# Antibody variants against the Nup98-Nup96 peptidase S59 domain

The target is the peptidase S59 domain of nuclear pore complex protein Nup98-Nup96 from Dictyostelium discoideum.

Target sequence: RDGYQCVPSIKELSKKTDKELSSVQGFTISRDGCGSIYFPGSTNLVALDLDDIVDIEPREVSVYKDEETKPEIGYGLNRDAVVTLENCWPKNKNGEVVKEDGTILDKYENALKKVSAKSDCGFVSYSRSNGTWVFTVKHF

Starting Fv, numbered sequentially along each chain: VH: QVQLQESGAGLVKPSETLSLTCGVAGGSGFFSVYSWIRQPPGKGLEWIGEINVRGSASYNPSLKSRVTISVDTSKSQFSLKLSSVTAADTAVYYCAREDRTGSVIGALLYWGQGTLVTVSS VL: DIQMTQSPSILSASVGDRVTITCRASQSISGFLAWYQQKPGKAPTLVIYDADRLESGVPSRFSGTESGTEFTLTISSLQPDDFATYYCQQNYDTPLTFGQGTKLEIK

Folding the sequences together gives this model.
Amino acid sequence: RDGYQCVPSIKELSKKTDKELSSVQGFTISRDGCGSIYFPGSTNLVALDLDDIVDIEPREVSVYKDEETKPEIGYGLNRDAVVTLENCWPKNKNGEVVKEDGTILDKYENALKKVSAKSDCGFVSYSRSNGTWVFTVKHF
Amino acid sequence: QVQLQESGAGLVKPSETLSLTCGVAGGSGFFSVYSWIRQPPGKGLEWIGEINVRGSASYNPSLKSRVTISVDTSKSQFSLKLSSVTAADTAVYYCAREDRTGSVIGALLYWGQGTLVTVSS
Amino acid sequence: DIQMTQSPSILSASVGDRVTITCRASQSISGFLAWYQQKPGKAPTLVIYDADRLESGVPSRFSGTESGTEFTLTISSLQPDDFATYYCQQNYDTPLTFGQGTKLEIK
Repeated sequence: RDGYQCVPSIKELSKKTDKELSSVQGFTISRDGCGSIYFPGSTNLVALDLDDIVDIEPREVSVYKDEETKPEIGYGLNRDAVVTLENCWPKNKNGEVVKEDGTILDKYENALKKVSAKSDCGFVSYSRSNGTWVFTVKHF
Repeated sequence: QVQLQESGAGLVKPSETLSLTCGVAGGSGFFSVYSWIRQPPGKGLEWIGEINVRGSASYNPSLKSRVTISVDTSKSQFSLKLSSVTAADTAVYYCAREDRTGSVIGALLYWGQGTLVTVSS
Repeated sequence: DIQMTQSPSILSASVGDRVTITCRASQSISGFLAWYQQKPGKAPTLVIYDADRLESGVPSRFSGTESGTEFTLTISSLQPDDFATYYCQQNYDTPLTFGQGTKLEIK
């Protein structure tokens, strides 16, 4: 898919046996300008269609959008992960994006912590230099 | 465009369970949080509880022993059950959704039209 | 629990008036405060979020302020469409709580 990348790359993954695909270390999928999902440890990628399973959008992430195809927790990509979302910026009273450090960004970072908590996610960090929001999930 | 619609029985007998479903059109996001709010006739708004798309719910302590909120993301629905109802539970019941686009806490941007539930013999 | 105390309960005003509705939180809520407008027989609609941010499509005569635990909704020049009941609501901590409402009536 356009703008998506993996580590290991799709080319590298295509060379692996099913046994090797059942235990891929540190699998990461990313989308240029939007963010990434890092799956720590071993991930079973056998028979997975990543284009159907993973969507990374501006300030949004989806893994298994179709609930009928979602495996039980701990299987496939329905597991713990570290999500990185890029270019997360608040707006001012006039609807303009605010990137300058100050009280608006103070409130925004606190809001991201609240959003994480309400979604059963673990807040990790917010970088005010580039608008990068990092959080953990236990499953999707 | 996000749209919410409440459905369920408008008349419930005392001591029985009030059961409502909210249908959601326009999709759900990873960060979506859905709420139930009620309003007795001529009175103010009361938050009943909320639930995220992973099924984790929080309830108003005044109702917690009688309330269950659940979500079925495959059907784009979330539901409310309120057990052991009395006349005091007669109200218009609203479903609502927080707007996640602005990372704004407390913004119930999308509301259903509301449904009156009357508790009577 | 965070109590939201709203005043006045009833406000009588004329078209063209400047009106102010006040909401006070029992503790700091870090600006996680919304204002809703509700007309008879209708669901509430969002007017202000984050204490002072105007929702899309809401007329610029509406504004919100925050000072400590005190929040205001101001309508600078009241129009016929503005006669409704207004509620504040905090979403800083659960349970989420509303003020008791302010009915804005024509004088």

All structures and binding outcomes here are computed predictions, not experimental measurements.

## 1. VH F30L

VH F30 lies against target V61, C121, F135, V137 and F140. What happens with leucine?

Result: The variant comes out behind the start in the prediction. Leucine adds hydrogen bonds but loses target V137 and F140, suggesting that this hydrophobic patch needs a larger side chain.

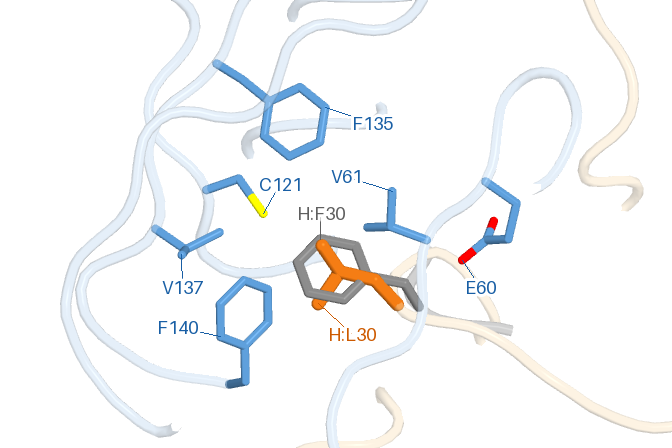
VH F30L near target V61, V137 and F140, with the old side chain gray, the new orange and target residues blue. Only one of the repeated predictions is pictured each time, with dashes for its possible hydrogen bonds; the text goes by what most predictions agree on, which may be fewer bonds.

## 2. VH R100F

VH R100 only grazes target E60. How does phenylalanine compare?

Result: A predicted gain makes this the incumbent. The ring meets target L112, V115 and W133, probably burying nonpolar surface that arginine left unused.

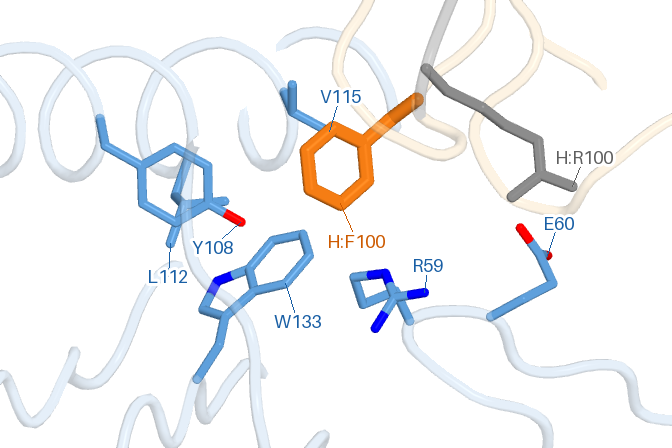
VH R100F with target L112, V115 and W133.

## 3. VH V33D + VH R54H + VL S30Y

VH V33 touches target K118, VH R54 meets target S119 and H139, and VL S30 brushes target K107. What follows from replacing them?

Result: The calculation strongly disfavors the variant. Histidine keeps a hydrogen bond to target S119 but loses H139. Aspartate forms no salt bridge with target K118 and may be costly to bury, though its effect is not isolated.

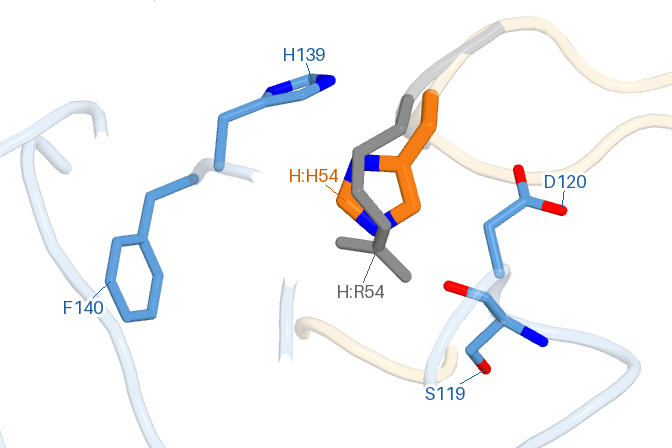
VH R54H with target S119 and H139.

## 4. VL Y92D

VL Y92 rests against target K114 and hydrogen-bonds to it through the backbone. Does an acid make a difference?

Result: The prediction is level, and the incumbent stays. Aspartate forms a salt bridge with that lysine, perhaps just offsetting the lost ring contact.

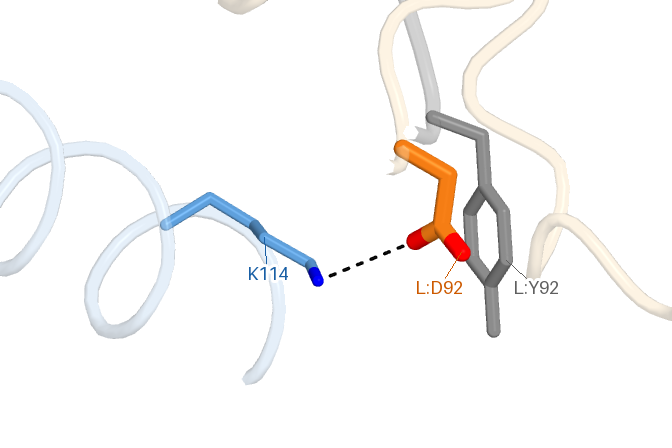
VL Y92D beside target K114.

## 5. VH F31H + VH T101R + VH I105R

VH F31 contacts target L85, V115, W133 and F135, VH I105 meets target Y108 and A111, and VH T101 has no steady partner. How do histidine and two arginines fare?

Result: Binding is far less likely, by the model, and the pose changes. VH R101 pairs with target E60, but VH R105 sits near the like-charged target R59. Removing two hydrophobic side chains plausibly unseats the original arrangement.

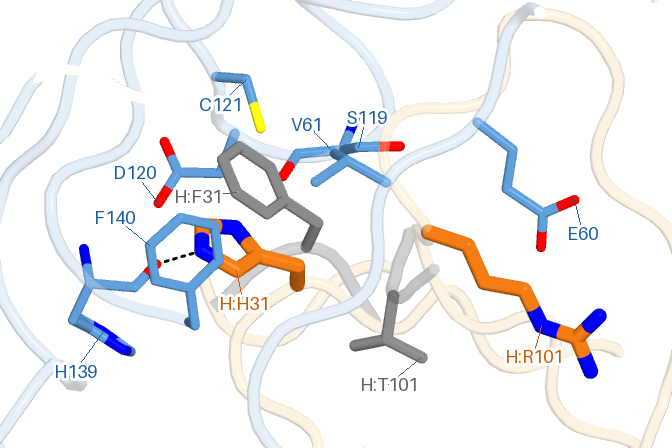
VH F31H + VH T101R near target E60 and F140, with the old binder laid onto the new pose.

## 6. VH Y34W + VH T101Y + VL Y92D

VH Y34 and VH T101 lack steady target contacts, while VL Y92 touches target K114. What do larger residues and an acid bring?

Result: The variant roughly ties in the prediction and is not kept. VH Y101 hydrogen-bonds to target E60 and VL D92 pairs with target K114, but lost packing at VH V33 and VH R54 may cancel any benefit.

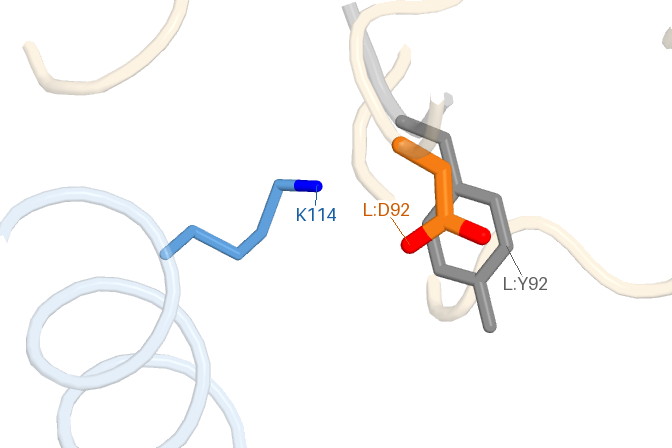
VL Y92D with target K114.

## 7. VH F30N

VH F30 covers the hydrophobic patch around target V61 and F140. What does a small polar amide do there?

Result: The predicted loss is large. Asparagine hydrogen-bonds to the backbone of target V63, and neighboring VH F31 loses target L85, V115 and W133. As leucine costs less, both size and hydrophobicity seem to matter.

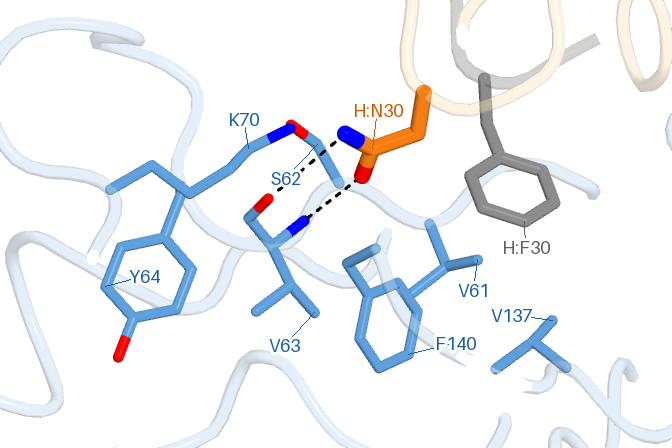
VH F30N with target V61, V63 and F140.

## 8. VH V33A + VH A107L + VL F32Y

VH V33 touches target K118, VH A107 has no steady partner, and VL F32 lies along target A111 and K114. How does this combination compare?

Result: It comes out behind in the prediction. Alanine scarcely reaches target K118, and tyrosine trades the old ring contacts for target K107 and N110. Poorer packing along this helix may be responsible.

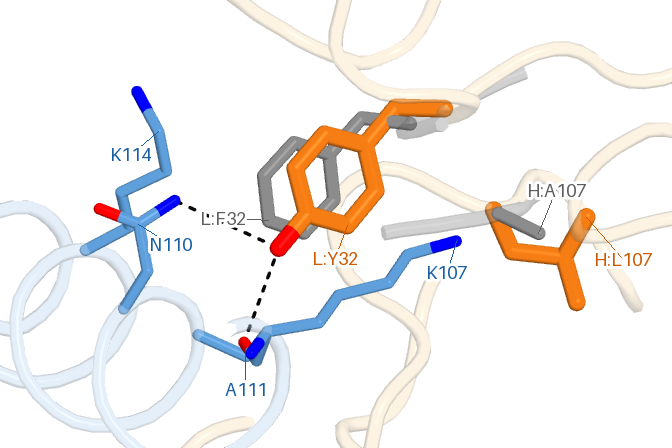
VL F32Y + VH A107L with target K107, N110, A111 and K114.

## 9. VH S56N + VH F100I + VL N91E

VH S56 hydrogen-bonds to target D120 and VL N91 to target K118, while VH F100 contacts target L112, V115 and W133. What if all three change?

Result: The calculation disfavors the variant. Asparagine keeps the hydrogen bond and glutamate pairs with target K118, but isoleucine misses target L112 and W133, which may outweigh the new salt bridge.

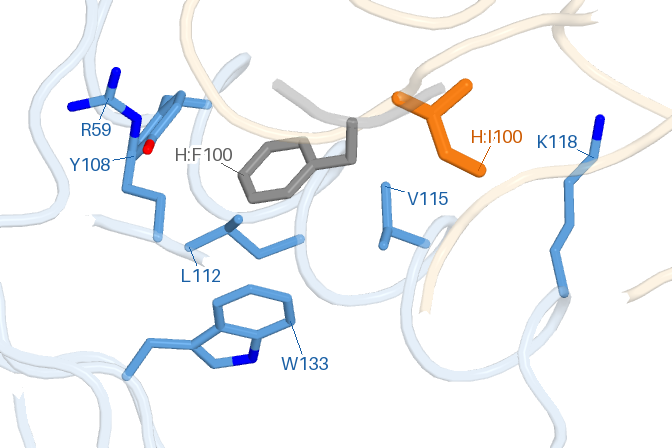
VH F100I with target L112, V115, K118 and W133.

## 10. VH A107L + VL F32W + VL N91Y

VL F32 meets target A111 and K114, VL N91 bonds to target K118, and VH A107 makes no lasting contact. Does added bulk matter?

Result: Little changes in the prediction, so the incumbent remains. Tryptophan keeps the helix contacts and adds target N110, possibly balancing the hydrogen bond that tyrosine gives up.

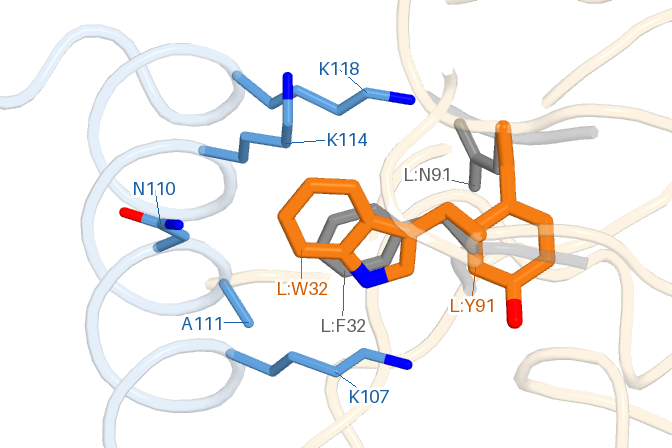
VL F32W + VL N91Y with target N110, K114 and K118.

## 11. VH N52E + VH F100Y + VL D50Y

VH N52 hydrogen-bonds to target K118 and D120, VH F100 contacts target L112, V115 and W133, and the VL D50 backbone bonds to target K107. How do an acid and two tyrosines fare?

Result: They come out far behind in the prediction. Glutamate loses both hydrogen bonds and may repel target D120, while VH Y100 retains only target V115. Either could contribute.

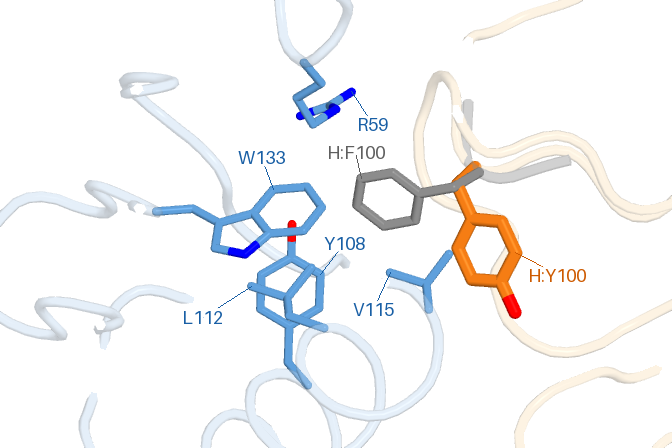
VH F100Y with target L112, V115 and W133.

## 12. VH G102D + VH S103T + VL Y92D

VH G102 has no steady partner, VH S103 grazes target K91, and VL Y92 touches target K114. What do two acids and a threonine change?

Result: The variant is slightly favored by the calculation and becomes the incumbent. VH D102 forms salt bridges with target R59 and K91, and VL D92 with target K114. Since VL Y92D alone is neutral, the VH replacements may supply the edge.

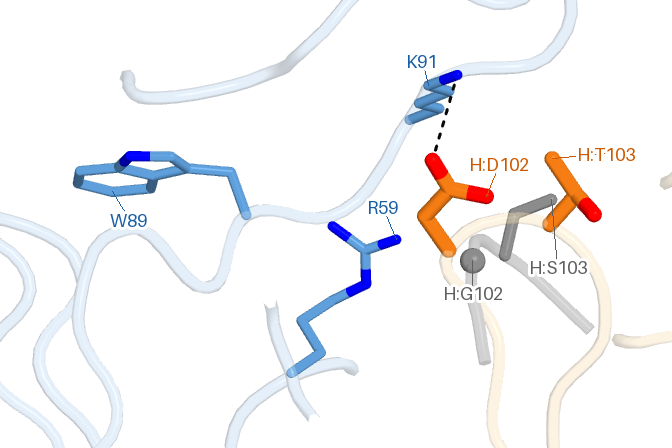
VH G102D + VH S103T with target R59 and K91.

## 13. VH D99G + VL R53Y + VL N91Y

VH D99 lacks a steady contact, VL R53 meets target K91, N92 and K93, and VL N91 bonds to target K118. How do glycine and two tyrosines compare?

Result: This variant is more likely to bind, by the model, and is carried forward. VL Y53 lies against target N92 and K93, while VL Y91 only brushes target K114. Removing a positive charge beside the lysine-rich loop may help, as may glycine's flexibility, but neither is tested alone.

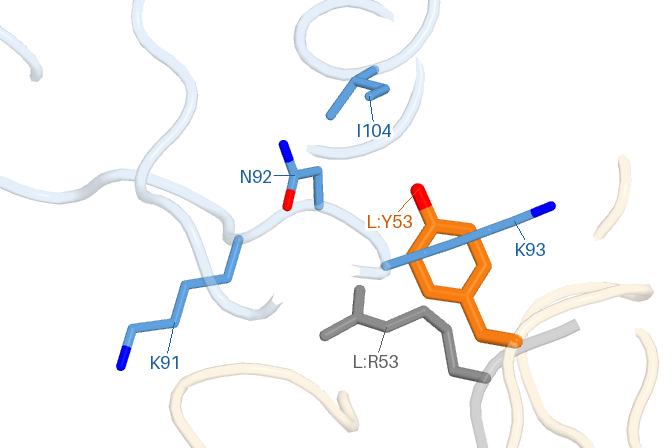
VL R53Y with target K91, N92 and K93.

## 14. VH F31I

VH F31 contacts target E60, L85, V115, W133 and F135. What happens with a branched aliphatic side chain?

Result: It brings a predicted loss. Isoleucine keeps target V115 and W133 and adds S119, but loses the rest, suggesting that the ring's reach matters.

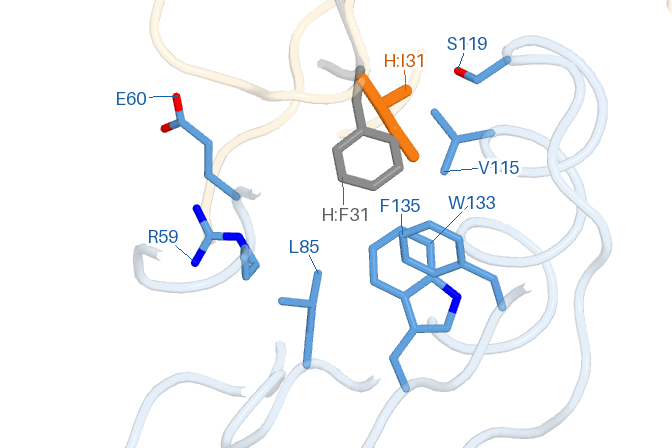
VH F31I with target L85, V115, W133 and F135.

## 15. VH G29K

VH G29 just reaches target E60. Does lysine alter the picture?

Result: The calculation has no clear preference, and the incumbent stays. Lysine leans against the glutamate without forming a salt bridge, so it probably adds little.

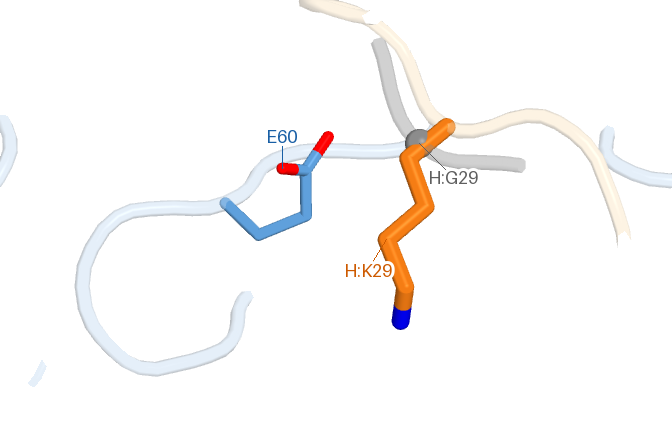
VH G29K beside target E60.

## 16. VH E98Q + VH F100Q + VL D92W

VH E98 forms a salt bridge with target K118, as VL D92 does with target K114, and VH F100 now touches target R59, V115 and W133. What follows from two glutamines and a tryptophan?

Result: The prediction is about even, and nothing is kept. VH Q98 hydrogen-bonds to target K118, while VH Q100 only skims target V115. VL W92 contacts target N110 and K114, and VL D93 takes over the latter's salt bridge, which may compensate.

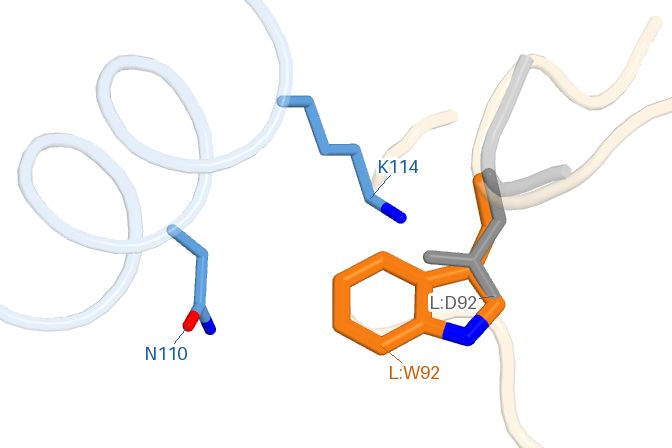
VL D92W with target N110 and K114.

## 17. VH E50Y + VH I105L + VL L96D

VH E50 forms a salt bridge with target K118, which VL L96 grazes, and VH I105 meets target Y108 and A111. How do their replacements fare?

Result: Neither gain nor loss is predicted, so the incumbent stands. Leucine preserves isoleucine's contacts, tyrosine rests against target K118, and aspartate hardly reaches it. The contacts do not explain why losing the salt bridge costs so little.

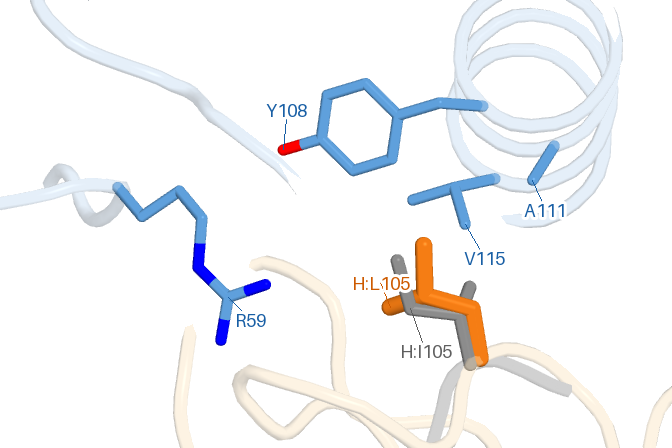
VH I105L with target Y108 and A111.

## What does this target want from a binder?

Variant 13 is the overall best, far ahead of the start in the prediction. It carries VH D99G + R100F + G102D + S103T and VL R53Y + N91Y + Y92D.

Final sequence: VH: QVQLQESGAGLVKPSETLSLTCGVAGGSGFFSVYSWIRQPPGKGLEWIGEINVRGSASYNPSLKSRVTISVDTSKSQFSLKLSSVTAADTAVYYCAREGFTDTVIGALLYWGQGTLVTVSS VL: DIQMTQSPSILSASVGDRVTITCRASQSISGFLAWYQQKPGKAPTLVIYDADYLESGVPSRFSGTESGTEFTLTISSLQPDDFATYYCQQYDDTPLTFGQGTKLEIK

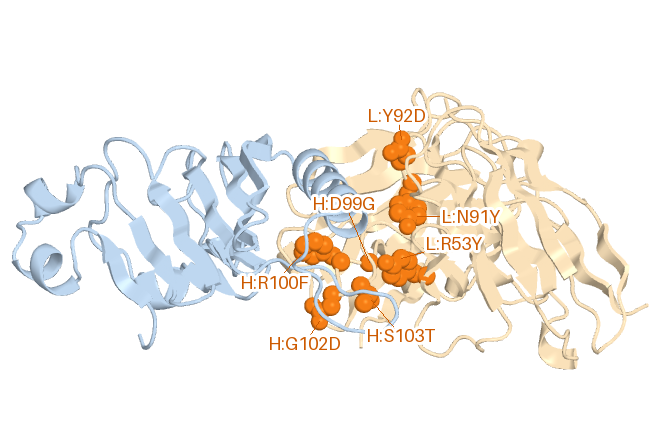
The final complex, with the target pale blue, the binder pale orange and side chains that differ from the start as orange spheres.

The predictions favor phenylalanines at VH 30 and VH 31, covering the hydrophobic surface that includes target V61, L85, W133, F135 and F140. Phenylalanine at VH 100 adds contact with target V115 and W133, although one combination tolerates its loss. Isoleucine or leucine at VH 105 and phenylalanine or tryptophan at VL 32 appear to suit the helix around target A111.

Around this core, the favored design meets the target's basic residues with acids: VH E50 and VH E98 at target K118, VH D102 at target R59 and K91, VL D52 at target K93, and VL D92 at target K114. It also keeps the neutral VH N52 and VH S56 bonded to target D120, and places the uncharged VL Y53 beside target K93.

The predictions argue against smaller or polar side chains at VH 30 and VH 31 and, less certainly, against acids at VH 33 or VH 52 and arginine at VH 105. An added salt bridge is no assurance of a predicted gain when it displaces nonpolar contact.